The target is the DUF3310 domain-containing protein from Bacillota.

Target sequence: MSIKDLSVGERIVFRDASNIDQYSEVQQVYCDENQKYYAYVKLTDGRVAMINENTDFISLPKSTSKEVEKTLDEKVNHPSHYTYGDIEIIDFIEQVTKDYKPELAFAIGNAIKYISRANRKNGKEDLDKARWYLNRVFEKWES

Starting binder, the first template: MRYVFRRMTFKELLEFLSETLERAEDGGRTEEAVEEALTVIISFLQNIRETGSTDSADVLVPER

Modelled complex:
Amino acid sequence: MSIKDLSVGERIVFRDASNIDQYSEVQQVYCDENQKYYAYVKLTDGRVAMINENTDFISLPKSTSKEVEKTLDEKVNHPSHYTYGDIEIIDFIEQVTKDYKPELAFAIGNAIKYISRANRKNGKEDLDKARWYLNRVFEKWES
Amino acid sequence: MRYVFRRMTFKELLEFLSETLERAEDGGRTEEAVEEALTVIISFLQNIRETGSTDSADVLVPER
């Protein structure tokens, strides 16, 4: 399947440069002066990505965006290890910071914890806490 | 709006998060900023898990 065959509004999943599958919707298709096609696609989080002739992608069945998004999320995340919860985020933070100074690891862990909670809990209050801990991270960032 | 892959260290990720949350505070788009921050965190962590790197990741971010 080629990029030139894509239509605006068509839903695709593509594999990015980090080998991560991304759900998206085609926003625009372009052809450059060398007859090469590329497309801008909108990700489920609202960000826009560029894909070109070297990008691996598949077109998805047409349906309502809510149904397609939910179904694809379930299929692409069929191994549930692609789904994030507070426990998985905490485990990753512990792995990344295992060799950091305790006060730095603590500040990083709390900053990310409050970000991960904000939409479910206290919104702006949790963001204020997250920013406070991020400032402490930068104050304490020494080798 | 264009998005690009940017190589980020973990420290640069934390700096990106700080800037994102400060813009939300000034602009009043708190819920959107949280979702953006979480998406970038998750993308970074998935990339580290899949590559085995503990230091840096290629993360899809808005071009600014």

All structures and effects described here are computed by a prediction model, not measured, and real binding may differ.

## Variant 1: Y3→H, F5→T, L14→A

Problem: Would the binder bind better or worse after the substitutions Y3→H, F5→T and L14→A?

Solution: Much worse, according to the prediction, so the template stays as it is. In the template, L14 on the binder's first helix lies against the target's I108, L134, F138 and W141, while Y3 and F5 on the first strand have no steady contact. The model cannot place this variant reliably, so there are no new contacts to read. Alanine probably leaves much of that greasy surface uncovered, but the three substitutions are not separated.

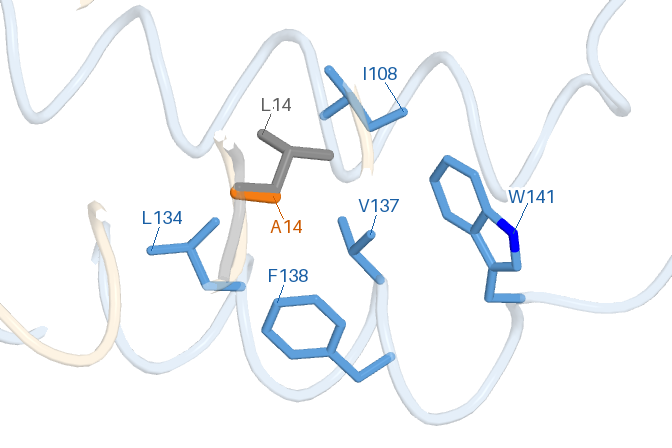
L14→A, laid onto the earlier design's pose, near target residues I108, L134, V137, F138 and W141; the old side chain is gray, the new one orange and the target blue. Each close-up shows one of several predicted models, with close polar atoms joined by dashes; the text follows the consensus of the predictions, so the two can differ.

## Variant 2: L14→V, D58→Y

Problem: If L14→V and D58→Y were the only differences from the template, would binding remain the same?

Solution: No, it would decrease sharply, by prediction, and the template is kept. L14 fills the same nonpolar patch of I108, L134, F138 and W141; D58, on the second strand, has no steady target contact. Again no dependable pose emerges. Valine is still nonpolar but shorter than leucine, so it may not fill the space, though D58→Y could share the blame.

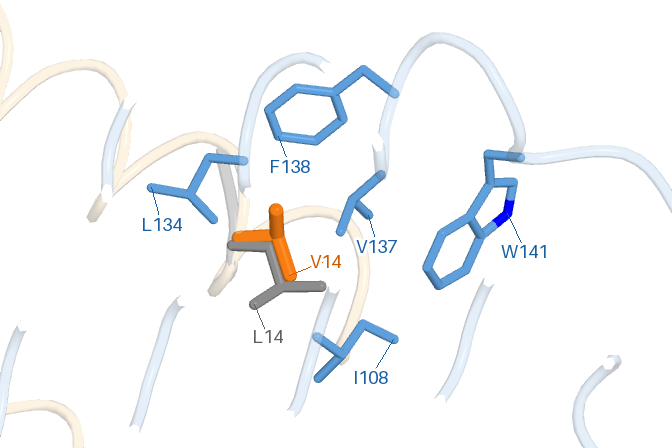
L14→V, laid onto the earlier design's pose, near target residues I108, L134, V137, F138 and W141.

## Variant 3: Y3→I, L17→W, Q46→N

Problem: I was wondering whether you might tell me if the Y3→I, L17→W and Q46→N changes make this binder a weaker binder of the target.

Solution: Yes, a far weaker binder is predicted, and the template is unchanged. Helix 1's L17 only grazes the target's I115 and L134, and helix 2's Q46 rests on Y84. The variant's pose is too uncertain to show what replaces these contacts. Tryptophan may be too bulky at position 17, but the other two substitutions remain possible causes.

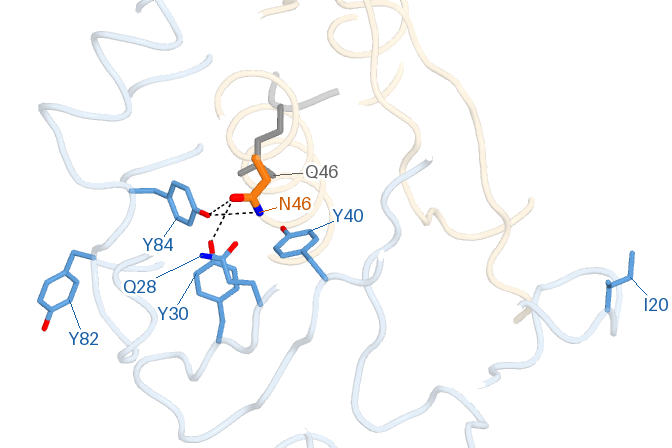
Q46→N near target residues I20, Q28, Y30, Y40, Y82 and Y84.

## Variant 4: K11→R, L21→I, I48→V

Problem: Do K11→R, L21→I and I48→V reduce the binder's affinity for the target?

Solution: No, predicted affinity seems steady, and the template is not replaced. On helix 1, R11 keeps K11's contact with W141 and adds F138. I21 holds I115 and L127 but loses R131. On helix 2, residue 48 is marginal both before and after. These are conservative swaps, preserving positive charge at 11 and nonpolar character at 21 and 48, which probably explains the small effect.

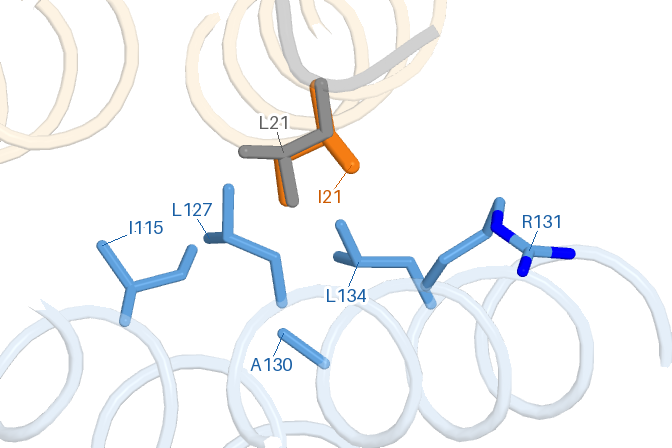
L21→I near target residues I115, L127, A130, R131 and L134.

## Variant 5: S18→R, I42→Q, Q46→R

Problem: Should I expect S18→R, I42→Q and Q46→R to boost binding?

Solution: Yes, a boost is predicted, and all three substitutions carry forward into the template. On helix 1, R18 touches L134 and F138, as S18 did. On helix 2, Q42 exchanges Y84 for I89, while R46 gives up Y84 and finds no steady partner. Elsewhere, K11 gains F138 and L14 loses L134. Arginine's longer side chain may cover more of the target than serine's, but the gain belongs to the set; no single substitution is isolated.

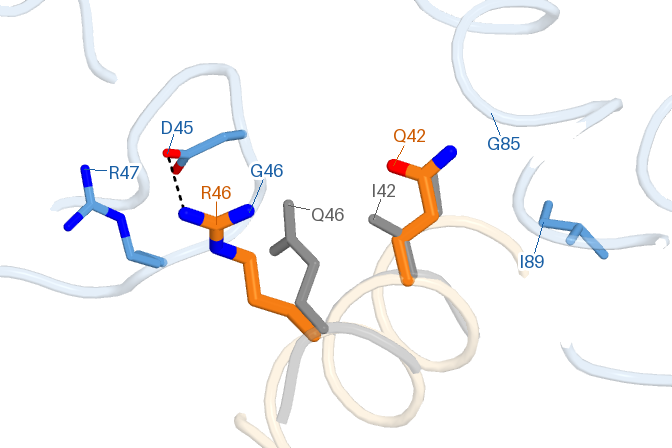
Q46→R and I42→Q, with the old binder laid onto the new pose, near target residues D45, G46, R47, G85 and I89.

## Variant 6: E15→R, E22→D

Problem: Consider E15→R and E22→D. Do they raise, lower, or preserve binding to the target?

Solution: They preserve it, as far as the model can tell, so the template stands. Both sites are on helix 1. R15 still lies against F138, as E15 did, despite the reversed charge. D22 forms a salt bridge with R131, which E22 barely met, but L21 loses its backbone hydrogen bond to that same residue. One gain and one loss at R131 may roughly cancel.

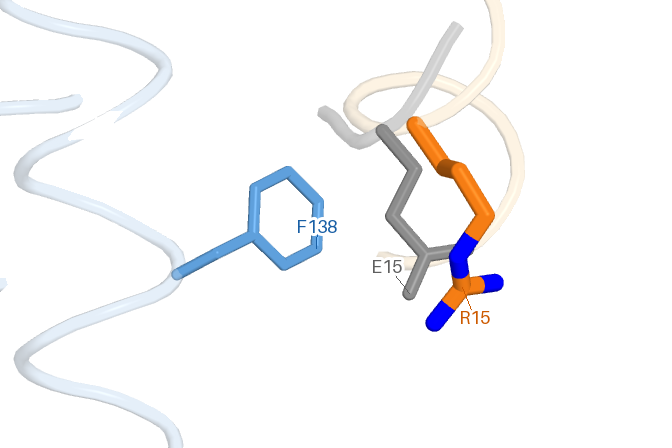
E15→R near target residue F138.

## Variant 7: K11→M, E22→L, E25→W

Problem: Would the binder bind better or worse after K11→M, E22→L and E25→W?

Solution: Much worse, by prediction; the template is retained. M11 keeps K11's contacts with F138 and W141, and L22 remains marginal near R131. E25, lower on the same helix, trades its salt bridge with R131 for tryptophan contacts with K124, D128 and R131. L14 also loses W141, and L21 its backbone hydrogen bond to R131. Lost polar pairing may contribute, but the contacts do not fully explain so large a drop.

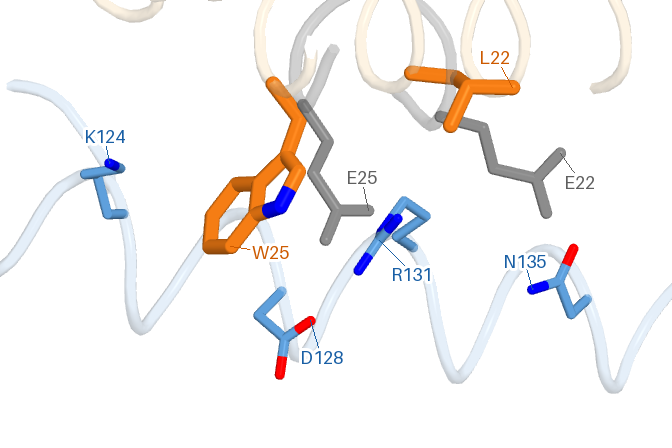
E25→W and E22→L near target residues K124, D128, R131 and N135.

## Variant 8: L17→K, L21→V, L45→A

Problem: If L17→K, L21→V and L45→A were the only differences from the template, would binding remain the same?

Solution: No, a large decrease is predicted, and the template does not change. L17 lies near I112, I115 and L134; L21 covers I115, L127 and R131; L45, on helix 2, meets F92. No trustworthy pose is found for the variant. Putting a charge beside nonpolar residues and shortening two leucines would each be expected to cost something, but their shares cannot be told apart.

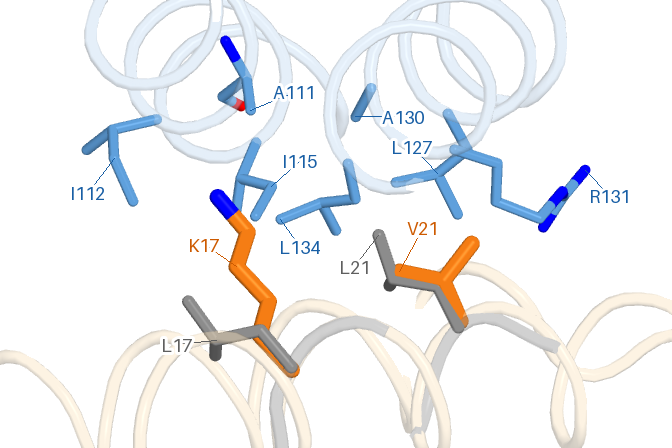
L21→V and L17→K, laid onto the earlier design's pose, near target residues A111, I112, I115, L127, A130, R131 and L134.

## Variant 9: E31→N, V34→L, Q42→F

Problem: I was wondering whether you might tell me if E31→N, V34→L and Q42→F make this binder a weaker binder of the target.

Solution: Not weaker, just equivalent, by prediction, so the template remains. All three sites are on helix 2. N31 loses E31's slight contact with N119. L34 keeps A118 and L127 but not N119, and F42 moves from I89 to Y84. Position 34 stays nonpolar against a largely nonpolar patch, which may help explain the steadiness.

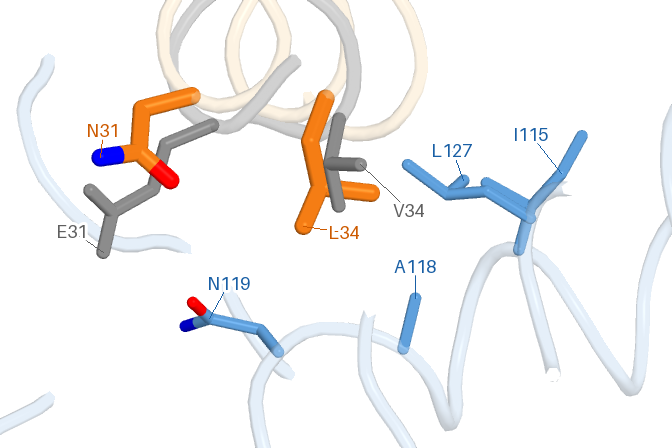
V34→L and E31→N, with the old binder laid onto the new pose, near target residues I115, A118, N119 and L127.

## Variant 10: Y3→Q, L17→W

Problem: Do Y3→Q and L17→W reduce the binder's affinity for the target?

Solution: Yes, predicted affinity falls a long way, and the template holds. Q3 merely grazes M50. W17 makes fuller contact with I112, I115 and L134 than L17 did, while I41 on helix 2 loses I112. More contact at position 17 does not bring better predicted binding; the large side chain may disturb the packing around it, though Y3→Q is not ruled out.

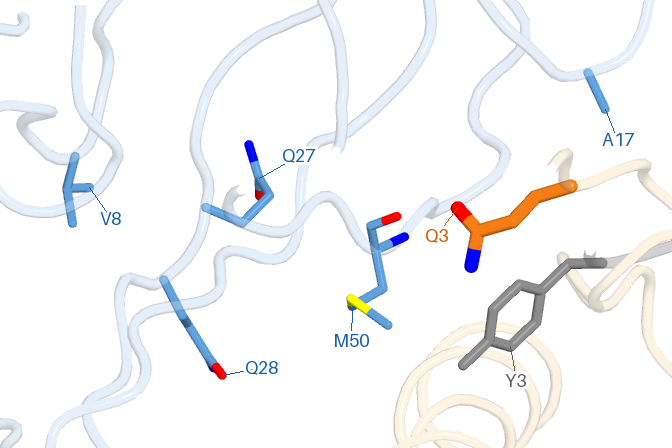
Y3→Q near target residues V8, A17, Q27, Q28 and M50.

## Variant 11: V34→R, R49→K

Problem: Should I expect V34→R and R49→K to boost binding?

Solution: No, expect no change, according to the model; the template is kept. On helix 2, V34 covers A118, N119 and L127. R34 keeps only L127, adds a hydrogen bond to the backbone of R117, and sits near the like-charged R120. K49 loses R49's salt bridge with E88. The new hydrogen bond may offset some of these losses.

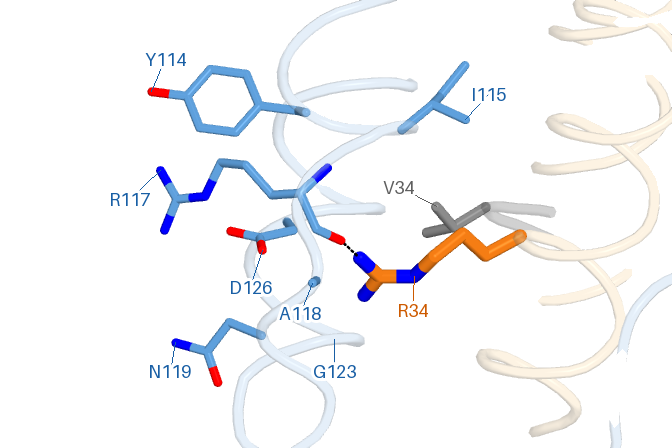
V34→R near target residues Y114, I115, R117, A118, N119, G123 and D126.

## Variant 12: E15→F, E31→Q

Problem: Consider E15→F and E31→Q. Do they raise, lower, or preserve binding to the target?

Solution: They lower it, by prediction, so the template is not replaced. F15 still rests on F138, as E15 did, and Q31 gains a hydrogen bond to N119, which E31 barely reached. On contacts alone this looks no poorer than before, so they do not explain the decline.

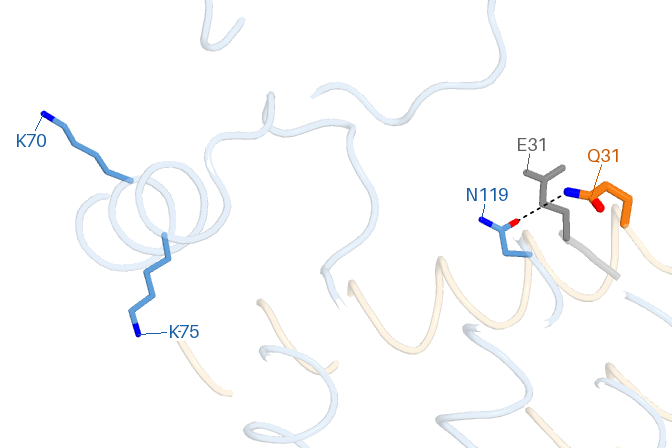
E31→Q near target residues K70, K75 and N119.

## Variant 13: L17→F, E31→N, L45→Y

Problem: Would the binder bind better or worse after L17→F, E31→N and L45→Y?

Solution: Neither; it should be similar, by prediction, and the template stays. F17 settles on I115 and L134, and N31 on N119. On helix 2, Y45 keeps L45's contact with F92 and adds E88 and D91, including a hydrogen bond to D91. Meanwhile L38 loses I115 and I41 loses I112. Tyrosine suits this mixed spot, being both aromatic and polar, but the losses elsewhere may cancel its gains.

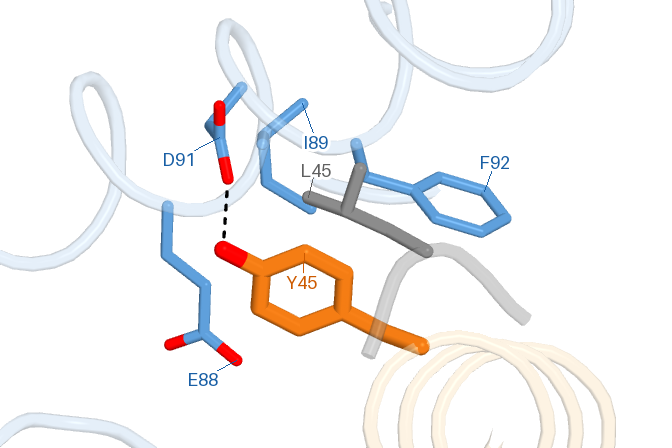
L45→Y near target residues E88, I89, D91 and F92.

## Variant 14: M1→Q, R49→K

Problem: If M1→Q and R49→K were the only differences from the template, would binding remain the same?

Solution: No, it would increase, by prediction, and both substitutions join the template. Residue 1, at the binder's loose start, has no steady target contact before or after. K49 gives up R49's salt bridge with E88 and only grazes Y82 and Y84. The listed contacts do not account for the improvement, and the two substitutions are not separated.

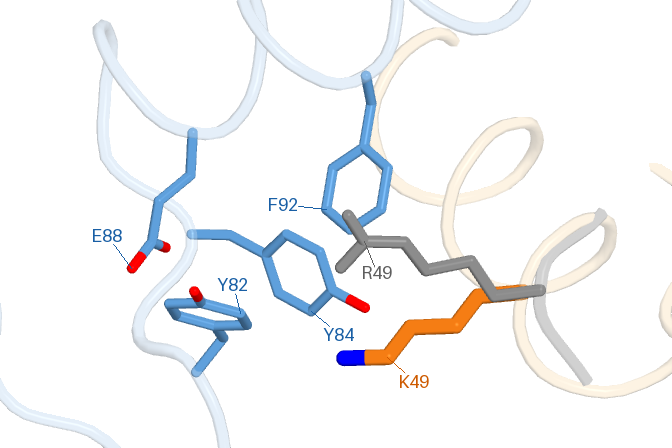
R49→K near target residues Y82, Y84, E88 and F92.

## Variant 15: R18→Q, L21→F

Problem: I was wondering whether you might tell me if R18→Q and L21→F make this binder a weaker binder of the target.

Solution: Yes, a much weaker binder is predicted, so the template is unchanged. Q18 keeps F138 and gains a hydrogen bond to N135 but loses L134. F21 retains I115, L127, R131 and L134, losing A130 and the backbone hydrogen bond to R131. Phenylalanine's bulk may fit poorly at 21, but the pair is not separated.

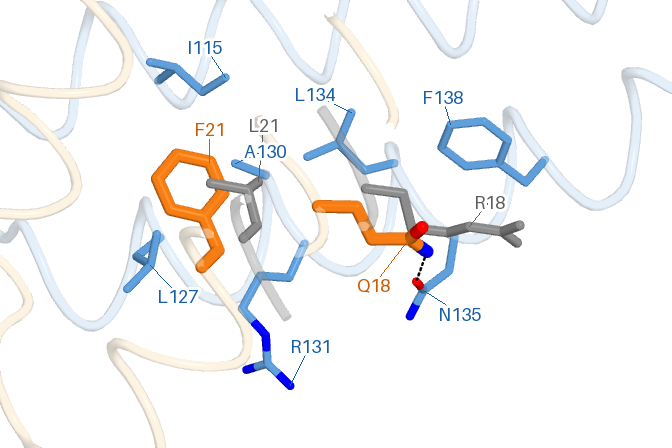
L21→F and R18→Q near target residues I115, L127, A130, R131, L134, N135 and F138.

## Variant 16: E25→L, I48→V

Problem: Do E25→L and I48→V reduce the binder's affinity for the target?

Solution: No, predicted affinity seems to increase, and both substitutions enter the template. L25 gives up E25's salt bridge with R131 but still touches it, adding K124 and L127. V48, like I48, has no steady contact. Leucine's nonpolar match with L127 may help, although I48→V comes with it.

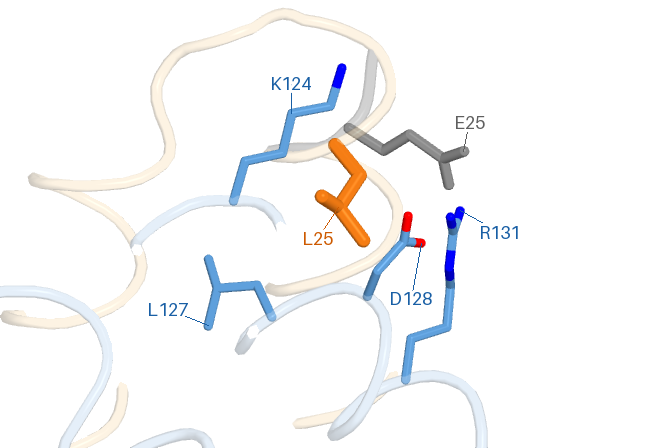
E25→L, with the old binder laid onto the new pose, near target residues K124, L127, D128 and R131.

## The best design and what the target wants

The last template is the best design overall, and is predicted to be far better than the start. It carries M1→Q, S18→R, E25→L, I42→Q, Q46→R, I48→V and R49→K.

Final binder: QRYVFRRMTFKELLEFLRETLERALDGGRTEEAVEEALTVIQSFLRNVKETGSTDSADVLVPER

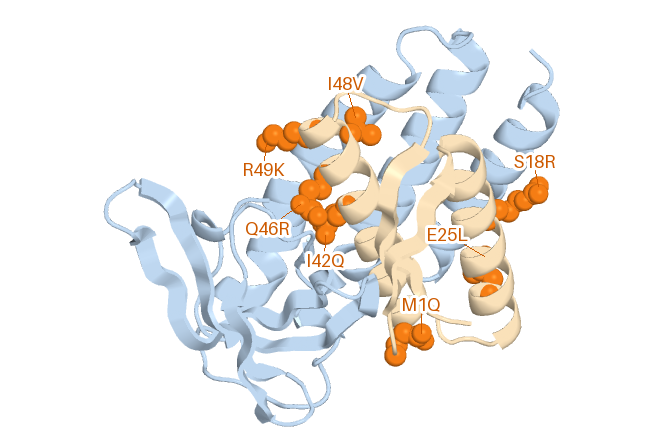
The whole final complex, with the target pale blue, the binder pale orange and the side chains that differ from the start as orange spheres.

Problem: What does this target want from a binder?

Solution: The predictions favor a nonpolar face on helix 1. F10 and L14 cover I108 and its neighbors, and L14 also meets F138 and W141. Keep leucine at 14: both variants with a smaller residue there fall far behind, though always with other substitutions. At 17, leucine or phenylalanine looks acceptable, while tryptophan and lysine appear only in much weaker variants. At 21, leucine or isoleucine seems safer than valine or phenylalanine.

Around the edge, charge can help: E22 pairs with R131 in the final model. Position 11 tolerates lysine or arginine, and arginine at 18 belongs to an improved set. Position 25 favors leucine over tryptophan, with some doubt because of companion substitutions.

Helix 2 needs nonpolar residues at 38 and 41, facing I115 and I112. Position 34 is more forgiving, accepting valine, leucine or arginine, and 45 accepts leucine or tyrosine. Y3 and F5 on the first strand are best left alone: every variant that changes them is predicted to be far weaker, though never through those changes alone. Above all, avoid judging by contact alone, since W17 touches more of the target in a variant predicted to bind much less well.